# Mutating an antibody Fv against a LexA family protein

The target, a LexA family protein from Enterobacteriaceae: RREVSALTDARKTLAYDFFRILRAPHEYVVRNRPSTFFVRAAGLSMINAGINDGAILVVDRSLTARHGSIVVALVDGEFTVKILHTYPELLLMPSNPAYKPIRVNPESLEIWGVVTFALNQFSHVHAR

The starting Fv: VH: QVQLQQSGSELVRPGASVKLSCKASGYTSPFASIHWVKQRPGQGLEWIGTIATWDGYTYYDEKFKNKATLTVDTSSSTAFMQLSSLTSEDSAVYFCTREDYPDRNVHSLDYWGQGTLVTVSA VL: QAVVTQESALTTSPGETVTLTCRSSTGAVTEDNPANWVQEKPDHFFTGLIGDTSYRLPGVPARFSGSLIGHKAALTITGAQTEDESVYFCALLINGLWVFGGGTKLTVL

Folding the sequences together gives this model.
């Protein structure tokens, strides 16, 4: 077991710690319980932003989206996860060069929430 | 490697129209915006407008709205700019440049064509 | 009409740090006015250096950096080299339109 004081000293001089253990990760990612939701991502359009197919997204609906925010948006009756671009023009941008940008009409765009974290699953877990 | 090859120089009379081309090659994504820029001797650069290659959408600086028309032919990876009603004020070198959408959500004018000289003389 | 202003000329020496600036006639340059920096070598050879104010494009040497300094966009060359002798243009996004500056001629002696 590593001593807490030894970890503190390493952080002061150099960051040689390999990891920091978080005992209650839900408290780390859920900053406002009434506004925080978990949704499952599907597809590959955000793979270069580190969002794998099947990732669980932590979405905060109280945040105001701005240029560069990863958002869950409703476009033409369908939800999508993209990067919001507000300049030079209004676009929903994929993070994958094989996918085309989506040009949106401000009147038809609804930002459902801002993605704050993505949880990629690497080990398969079955629930019964 | 990305290259933008522009058409050759043009010598035209006042009142005529000219259509300039910008052929893209070597890029990894077909989704980009092509911007057009004017450079007169002794002047800085003037942004004319842009065209998106995936849907053909255009927008222009107001001073060029009735001067320039941007189009794209996706099958040949070529963008075009037509300049109409030419006057001596339109004599300049015209550049195309690519705005690519890199993975980090950055808008940049990364690659430039070699320029096309347009000379309008009576 | 918005005007973007750059120094007309600057002189530096190899190894020195030089900063080029880019000012807007409409007010302070902020994150709402992202800057692009472009290098022009002789015979109209243009290459991009910086996008979105501070993003160094792939392949651009690490001595080039972009930032906001005060009310202006800035291109800093840390440890200038003789090959950096060029004209440098900035473009600012102002009211939804790109506006280029007049260019700064950098001489490295």
């Amino acid at each position: 077991r590593r001593e807490v004081s030894a970890l503190t000293d390493a952080r002061k001089t150099l960051a040689y710690d390999f990891f920091r253990i978080l005992r209650a990760p839900h408290e780390y990612v859920v900053r406002n319980r009434p506004s925080t939701f978990f949704v499952r991502a599907a597809g590959l359009s955000m793979i270069n932003a580190g969002i794998n197919d099947g990732a669980i997204l932590v979405v905060d609906r109280s945040l105001t989206a701005r240029h560069g925010s990863i958002v869950v948006a409703l476009v033409d009756g369908e939800f999508t996860v993209k990067i919001l671009h507000t300049y030079p023009e209004l676009l929903l941008m994929p993070s994958n060069p094989a996918y085309k940008p989506i040009r949106v009409n401000p009147e038809s765009l609804e930002i459902w929430g801002v993605v704050t974290f993505a949880l990629n699953q690497f080990s398969h877990v079955h629930a019964r | 490697q990305v290259q933008l090859q522009q058409s050759g120089s043009e010598l035209v009379r006042p009142g005529a129209s000219v259509k300039l081309s910008c052929k893209a090659s070597g890029y990894t994504s077909p989704f980009a915006s092509i911007h057009w820029v004017k450079q007169r001797p002794g002047q800085g650069l003037e942004w004319i407008g842009t065209i998106a290659t995936w849907d053909g959408y255009t927008y222009y600086d107001e001073k060029f709205k009735n001067k320039a028309t941007l189009t794209v032919d996706t099958s040949s990876s070529t963008a075009f700019m037509q300049l109409s009603s030419l006057t001596s004020e339109d004599s300049a070198v015209y550049f195309c440049t690519r705005e690519d959408y890199p993975d980090r959500n950055v808008h940049s004018l990364d690659y430039w064509g070699q320029g096309t000289l347009v000379t309008v003389s009576a | 009409q918005a005007v973007v202003t750059q120094e007309s000329a600057l002189t530096t020496s190899p190894g020195e740090t030089v900063t080029l600036t880019c000012r807007s006639s409409t007010g302070a340059v902020t994150e709402d006015n992202p800057a692009n920096w472009v290098q022009e070598k002789p015979d109209h050879f243009f290459t991009g250096l910086i996008g979105d104010t501070s993003y160094r494009l792939p392949g651009v040497p690490a001595r080039f950096s972009g930032s906001l300094i005060g009310h202006k966009a800035a291109l800093t060359i840390t440890g200038a080299q003789t090959e950096d002798e060029s004209v440098y243009f900035c473009a600012l996004l102002i009211n939804g339109l790109w506006v280029f500056g007049g260019g700064t001629k950098l001489t490295v002696l």

The site consists mostly of loops. Target His85, Tyr87 and Pro88 meet CDR-H3 and VL, while the stretch from Pro97 to Arg103 meets CDR-H1 and CDR-H2.

All structures and binding effects here are computed, not measured. Each design is compared with the working design, the best so far. Antibody residues are labelled VH or VL and numbered sequentially along each chain.

## Design 1: VH Val106Ile and VL Asp52Phe/Leu57Gln

These mutations reduce predicted binding. Beforehand, VL Asp52 grazes target Tyr87, while VH Val106 and VL Leu57 make no lasting contact. The variant cannot be placed reliably, leaving the cause unclear.

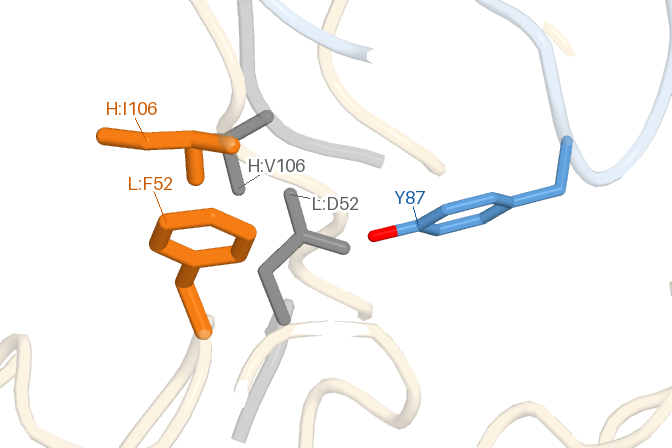
VL Asp52Phe and VH Val106Ile with target Tyr87, showing old side chains in gray, new ones in orange and target residues in blue. Only one of the repeated predictions is pictured each time, with dashes for its possible hydrogen bonds; the discussion ignores those that don't recur across predictions.

## Design 2: VH Phe31Leu/Trp54Asn and VL Asp52Ile

This design is expected to be a much weaker binder. Originally, VH Phe31 lies against target Tyr99, Lys100 and Pro101, and VH Trp54 also meets that proline. Smaller side chains probably cover this patch poorly, but the new pose is uncertain and no mutation is isolated.

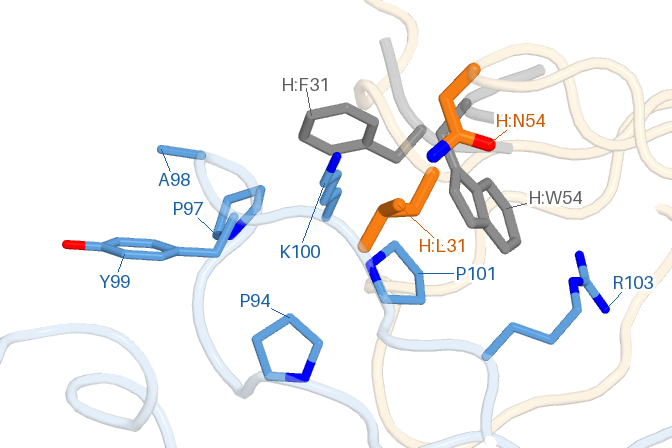
VH Phe31Leu/Trp54Asn overlaid on the earlier pose, with target Tyr99, Lys100 and Pro101.

## Design 3: VH Val106Ile and VL Asp52Phe

The pair ranks lower than the working design. Both add bulk where there is little or no target contact, and no dependable pose emerges. A loss thus occurs even without VL Leu57Gln.

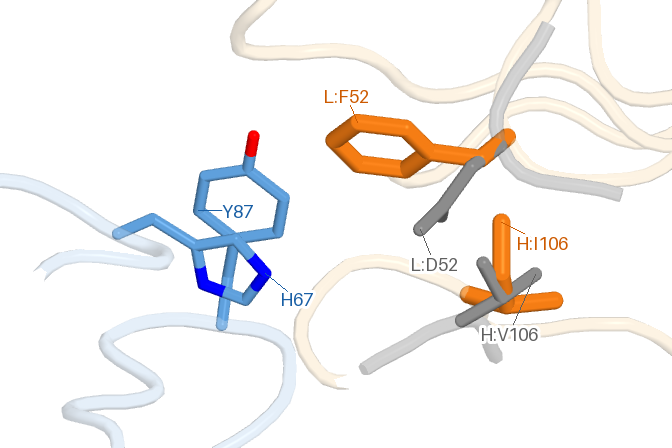
VL Asp52Phe and VH Val106Ile with target His67 and Tyr87.

## Design 4: VH Tyr57Asp

This single mutation is predicted to destabilize the complex greatly. VH Tyr57 rests against target Arg103, which already forms a salt bridge with VH Asp55. The new contacts are uncertain, but the arginine appears to favor a ring here over another negative charge.

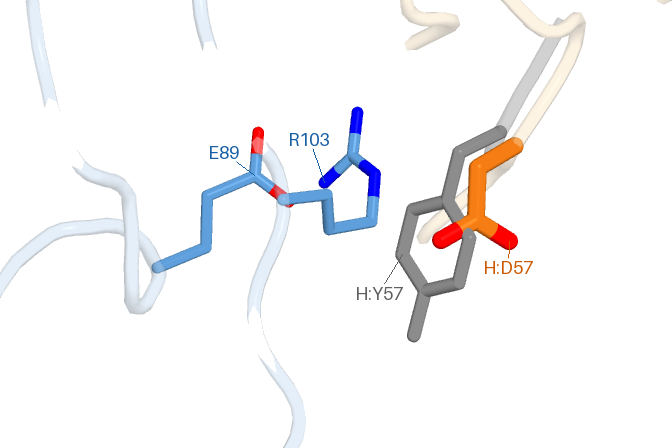
VH Tyr57Asp overlaid on the earlier pose, with target Glu89 and Arg103.

## Design 5: VL Asn36Val

Predicted binding falls sharply with this CDR-L1 mutation. VL Asn36 has no persistent target contact and the variant has no reliable pose, so contacts do not explain the loss.

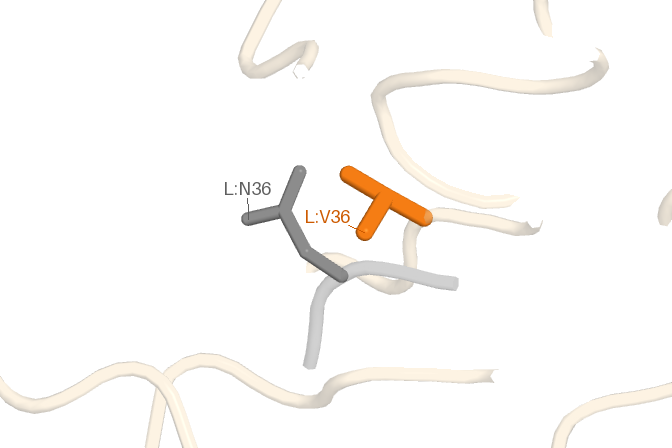
VL Asn36Val, with no target residue close enough to draw.

## Design 6: VH Tyr57Asp and VL Asp52Phe

This combination ranks far lower. It again removes the ring beside target Arg103, and phenylalanine at VL 52 does not restore a well-defined complex.

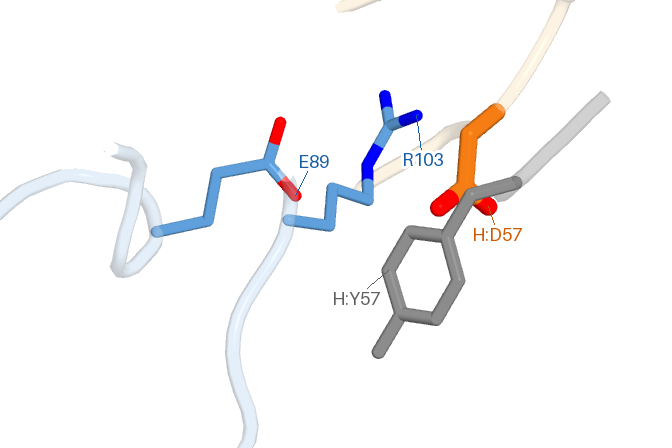
VH Tyr57Asp with target Glu89 and Arg103.

## Design 7: VH Tyr57Asp and VL Asp52Thr

Predicted binding is again greatly reduced, with the pose unresolved. VH Tyr57Asp fares badly whether VL 52 is aspartate, phenylalanine or threonine, pointing to lost packing against target Arg103.

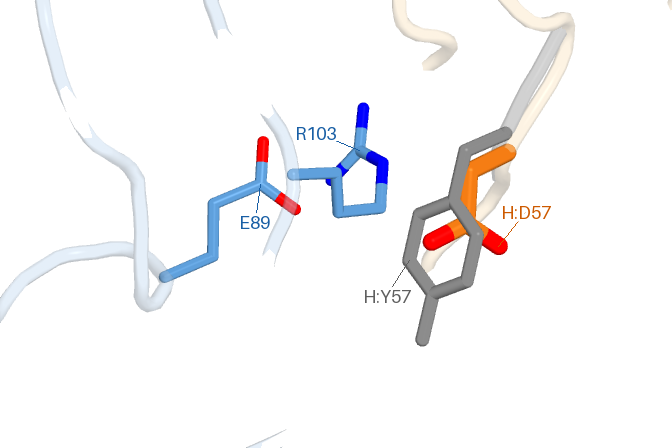
VH Tyr57Asp superimposed on the earlier pose, beside target Glu89 and Arg103.

## Design 8: VH Pro30Phe/Phe31Trp/Trp54Val

A much weaker binder is expected from this trio. VH Pro30 only brushes target Pro97, but VH Phe31 and Trp54 both cover target Pro101. Enlarging one ring and removing the other may spoil that fit, though no trustworthy pose confirms it.

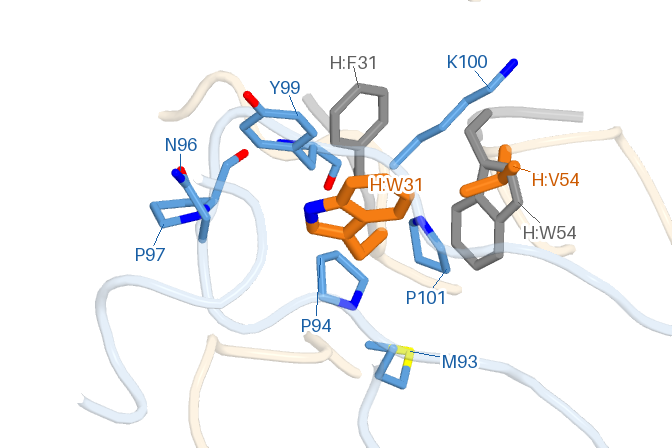
VH Phe31Trp/Trp54Val overlaid on the earlier pose, with target Tyr99, Lys100 and Pro101.

## Design 9: VH Glu99Gln and VL Asp52Phe

Together, these mutations improve predicted binding. VH Gln99 settles against target Pro88, which the glutamate only skims, and VL 52 trades a glancing touch on target Tyr87 for packing against His67. Elsewhere, VL Asp32 gains packing and a hydrogen bond with target Tyr87, while VH Asn105 loses its hydrogen bond to target His85.

Shedding negative charge may suit this ring-rich surface near target Glu89, although neither mutation is tested alone. Both enter the working design.

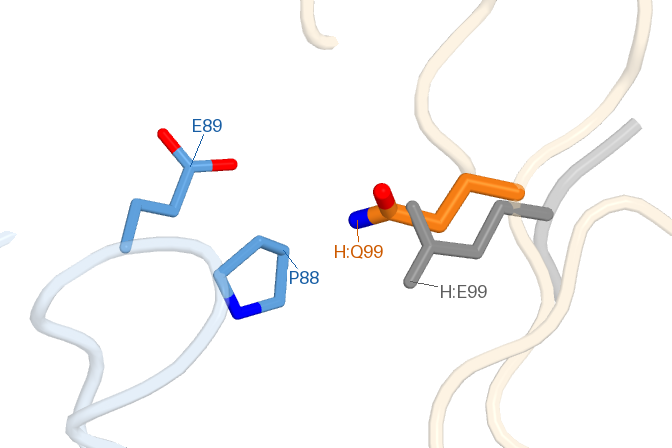
VH Glu99Gln with target Pro88 and Glu89.

## Design 10: VH Val106Ile

Alone, this mutation reduces predicted binding. Neither side chain touches the target consistently. VH His107 gains a hydrogen bond to the backbone of target Tyr87, and VL Phe52 gains packing against that residue, so the contacts do not account for the decline.

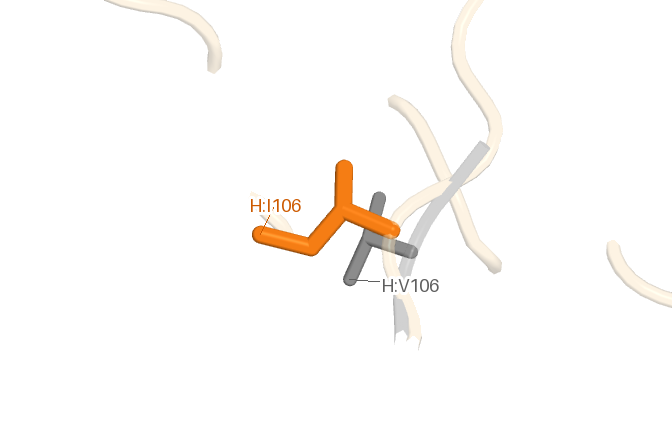
VH Val106Ile, with no target residue within drawing range.

## Design 11: VH Ser29Gly/Pro30His/Arg104Gly

This set is predicted to stabilize the complex. VH 29 and 30 only graze target Pro97, before and after. VH 104 gives up arginine's packing against target Ile70 and Ile83, and as glycine makes a backbone hydrogen bond to target His85. VH Asp103 regains a backbone hydrogen bond to target Ser95 and VL Phe52 adds packing against target Tyr87, while VH Gln99 loses its packing against target Pro88.

Glycine's flexibility may let CDR-H3 sit better, but the credit cannot be divided. All three mutations are carried forward.

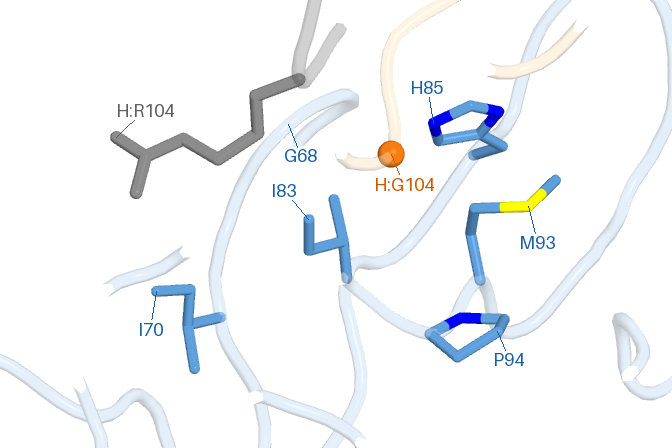
VH Arg104Gly with target Ile70, Ile83 and His85.

## Design 12: VH Ser33Asn/Tyr59Asn/Tyr101Arg

These mutations rank far below the working design. VH Ser33 and Tyr59 scarcely reach target Glu89, whereas VH Tyr101 lies against target Leu91 and Met93. Charged arginine plausibly suits that hydrophobic patch poorly, though the pose is uncertain and the other mutations may contribute.

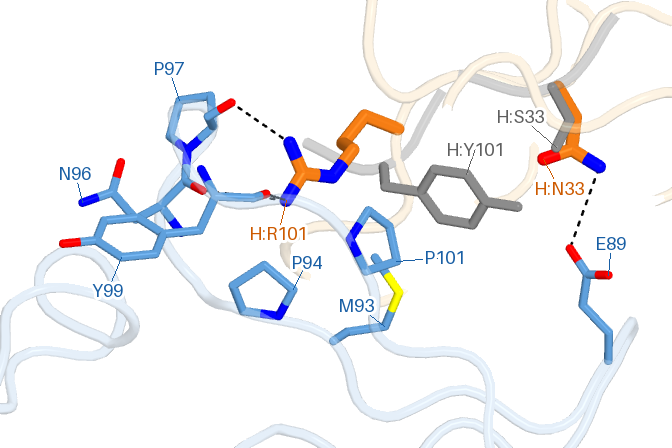
VH Ser33Asn/Tyr101Arg with target residues including Glu89 and Met93.

## Design 13: VH Trp54Pro/Tyr101Ser

Predicted binding drops steeply with this pair. In the working design, VH Trp54 covers target Leu91, Lys100 and Pro101 and hydrogen-bonds to the Pro101 backbone, while VH Tyr101 covers target Leu91 and Met93. The variant finds no clear pose, probably because proline and serine cannot replace so much aromatic surface.

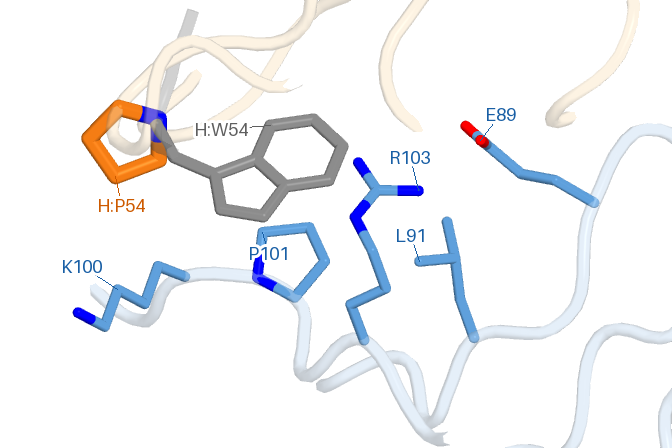
VH Trp54Pro overlaid on the earlier pose, with target Leu91, Lys100 and Pro101.

## Design 14: VH Ser33Val/Gly104Ser

This pair is predicted to destabilize the complex severely. Serine may disfavor the loop shape that lets VH Gly104 bond to target His85, or valine may fit badly near target Glu89. Without a reliable pose, both explanations stay open.

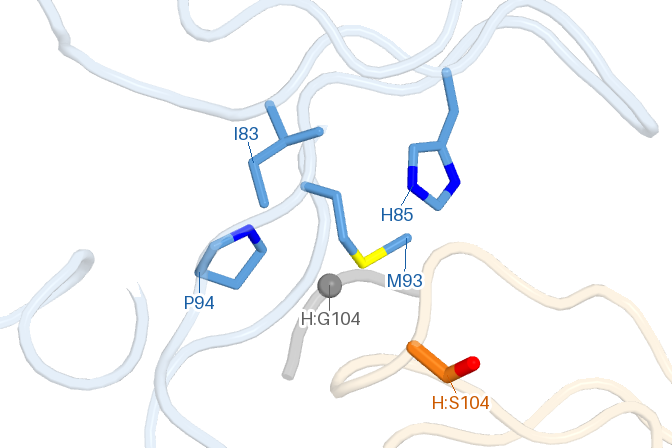
VH Gly104Ser overlaid on the earlier pose, with target Ile83, His85, Met93 and Pro94.

## Design 15: VL Asn36Val

This time the mutation improves predicted binding, and it joins the working design. Neither asparagine nor valine holds a target contact, so the effect is presumably indirect, perhaps through packing beneath the loops. The same mutation ranks far lower in design 5, showing that its effect depends on the rest of the sequence.

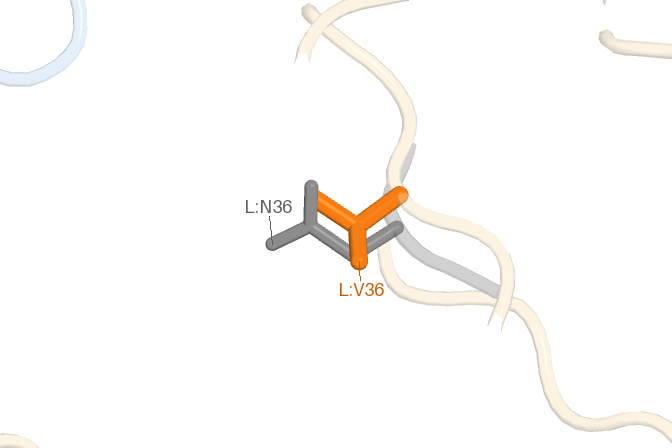
VL Asn36Val, with no target residue near enough to show.

## Design 16: VH Phe31Asp and VL Asp32Phe

This design is expected to bind far more weakly. It removes both the ring against target Tyr99, Lys100 and Pro101 and the carboxylate that hydrogen-bonds to target Tyr87. Either loss could matter, and the new contacts cannot be assigned.

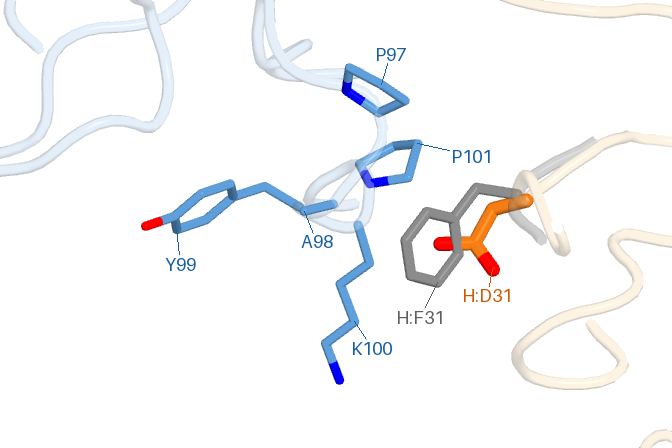
VH Phe31Asp overlaid on the earlier pose, with target Tyr99, Lys100 and Pro101.

## Design 17: VL Asp32Ser/Leu93Tyr

Predicted binding is reduced by this pair. VL Ser32 stays against target Tyr87 but lacks aspartate's hydrogen bond. VL Tyr93 keeps leucine's contact with target Pro88 and hydrogen-bonds to its backbone, yet loses packing against Tyr87. VL Glu31 adds a backbone hydrogen bond to target Tyr87. The new bonds apparently do not make up for the original fit around that tyrosine.

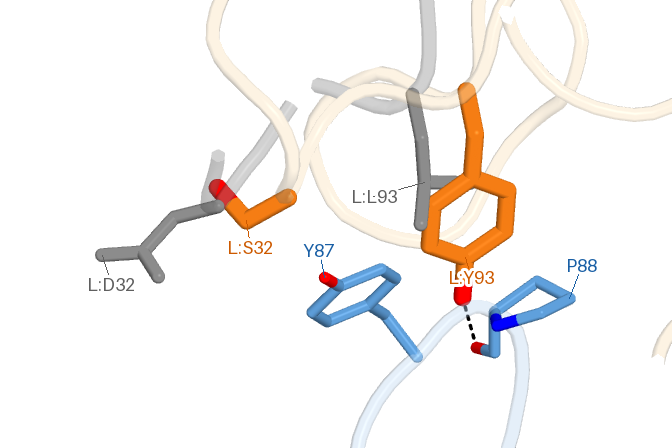
VL Asp32Ser/Leu93Tyr with target Tyr87 and Pro88.

## The final design

Design 15 is the best overall and ranks far higher than the start, with a confidently predicted interface. It carries VH Ser29Gly/Pro30His/Glu99Gln/Arg104Gly and VL Asn36Val/Asp52Phe.

Its sequence: VH: QVQLQQSGSELVRPGASVKLSCKASGYTGHFASIHWVKQRPGQGLEWIGTIATWDGYTYYDEKFKNKATLTVDTSSSTAFMQLSSLTSEDSAVYFCTRQDYPDGNVHSLDYWGQGTLVTVSA VL: QAVVTQESALTTSPGETVTLTCRSSTGAVTEDNPAVWVQEKPDHFFTGLIGFTSYRLPGVPARFSGSLIGHKAALTITGAQTEDESVYFCALLINGLWVFGGGTKLTVL

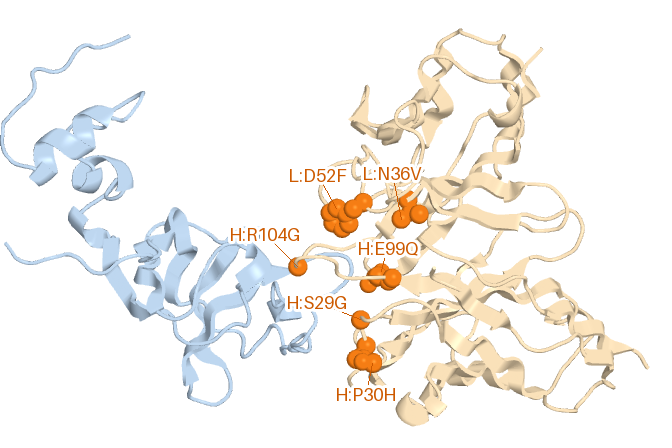
The final complex, with the target pale blue, the binder pale orange and side chains that differ from the start as orange spheres.

## What this target wants from a binder

The predictions favor aromatic side chains across VH: Phe31 and Trp54 around target Pro101, Tyr101 against target Leu91 and Met93, and Tyr57 against target Arg103, beside the VH Asp55 salt bridge. In CDR-H3, the favored design uses VH Asp103 to hydrogen-bond with target Asn48 and Ser95, glycine at VH 104 for a backbone bond to target His85, and valine at VH 106, which in the final complex rests against target His85 and Pro88.

Around target Tyr87, the predictions favor a hydrogen-bonding aspartate at VL 32 and nonpolar VL Pro34, Phe52 and Leu93, with VL Trp98 against neighboring Pro88. Valine at VL 36 helps only in the later background.

The clearest mutations to avoid are VH Tyr57Asp and, less severely, VH Val106Ile, each tested alone. Combinations that replace the other VH aromatics above, VH Gly104 or VL Asp32 are also predicted to weaken binding.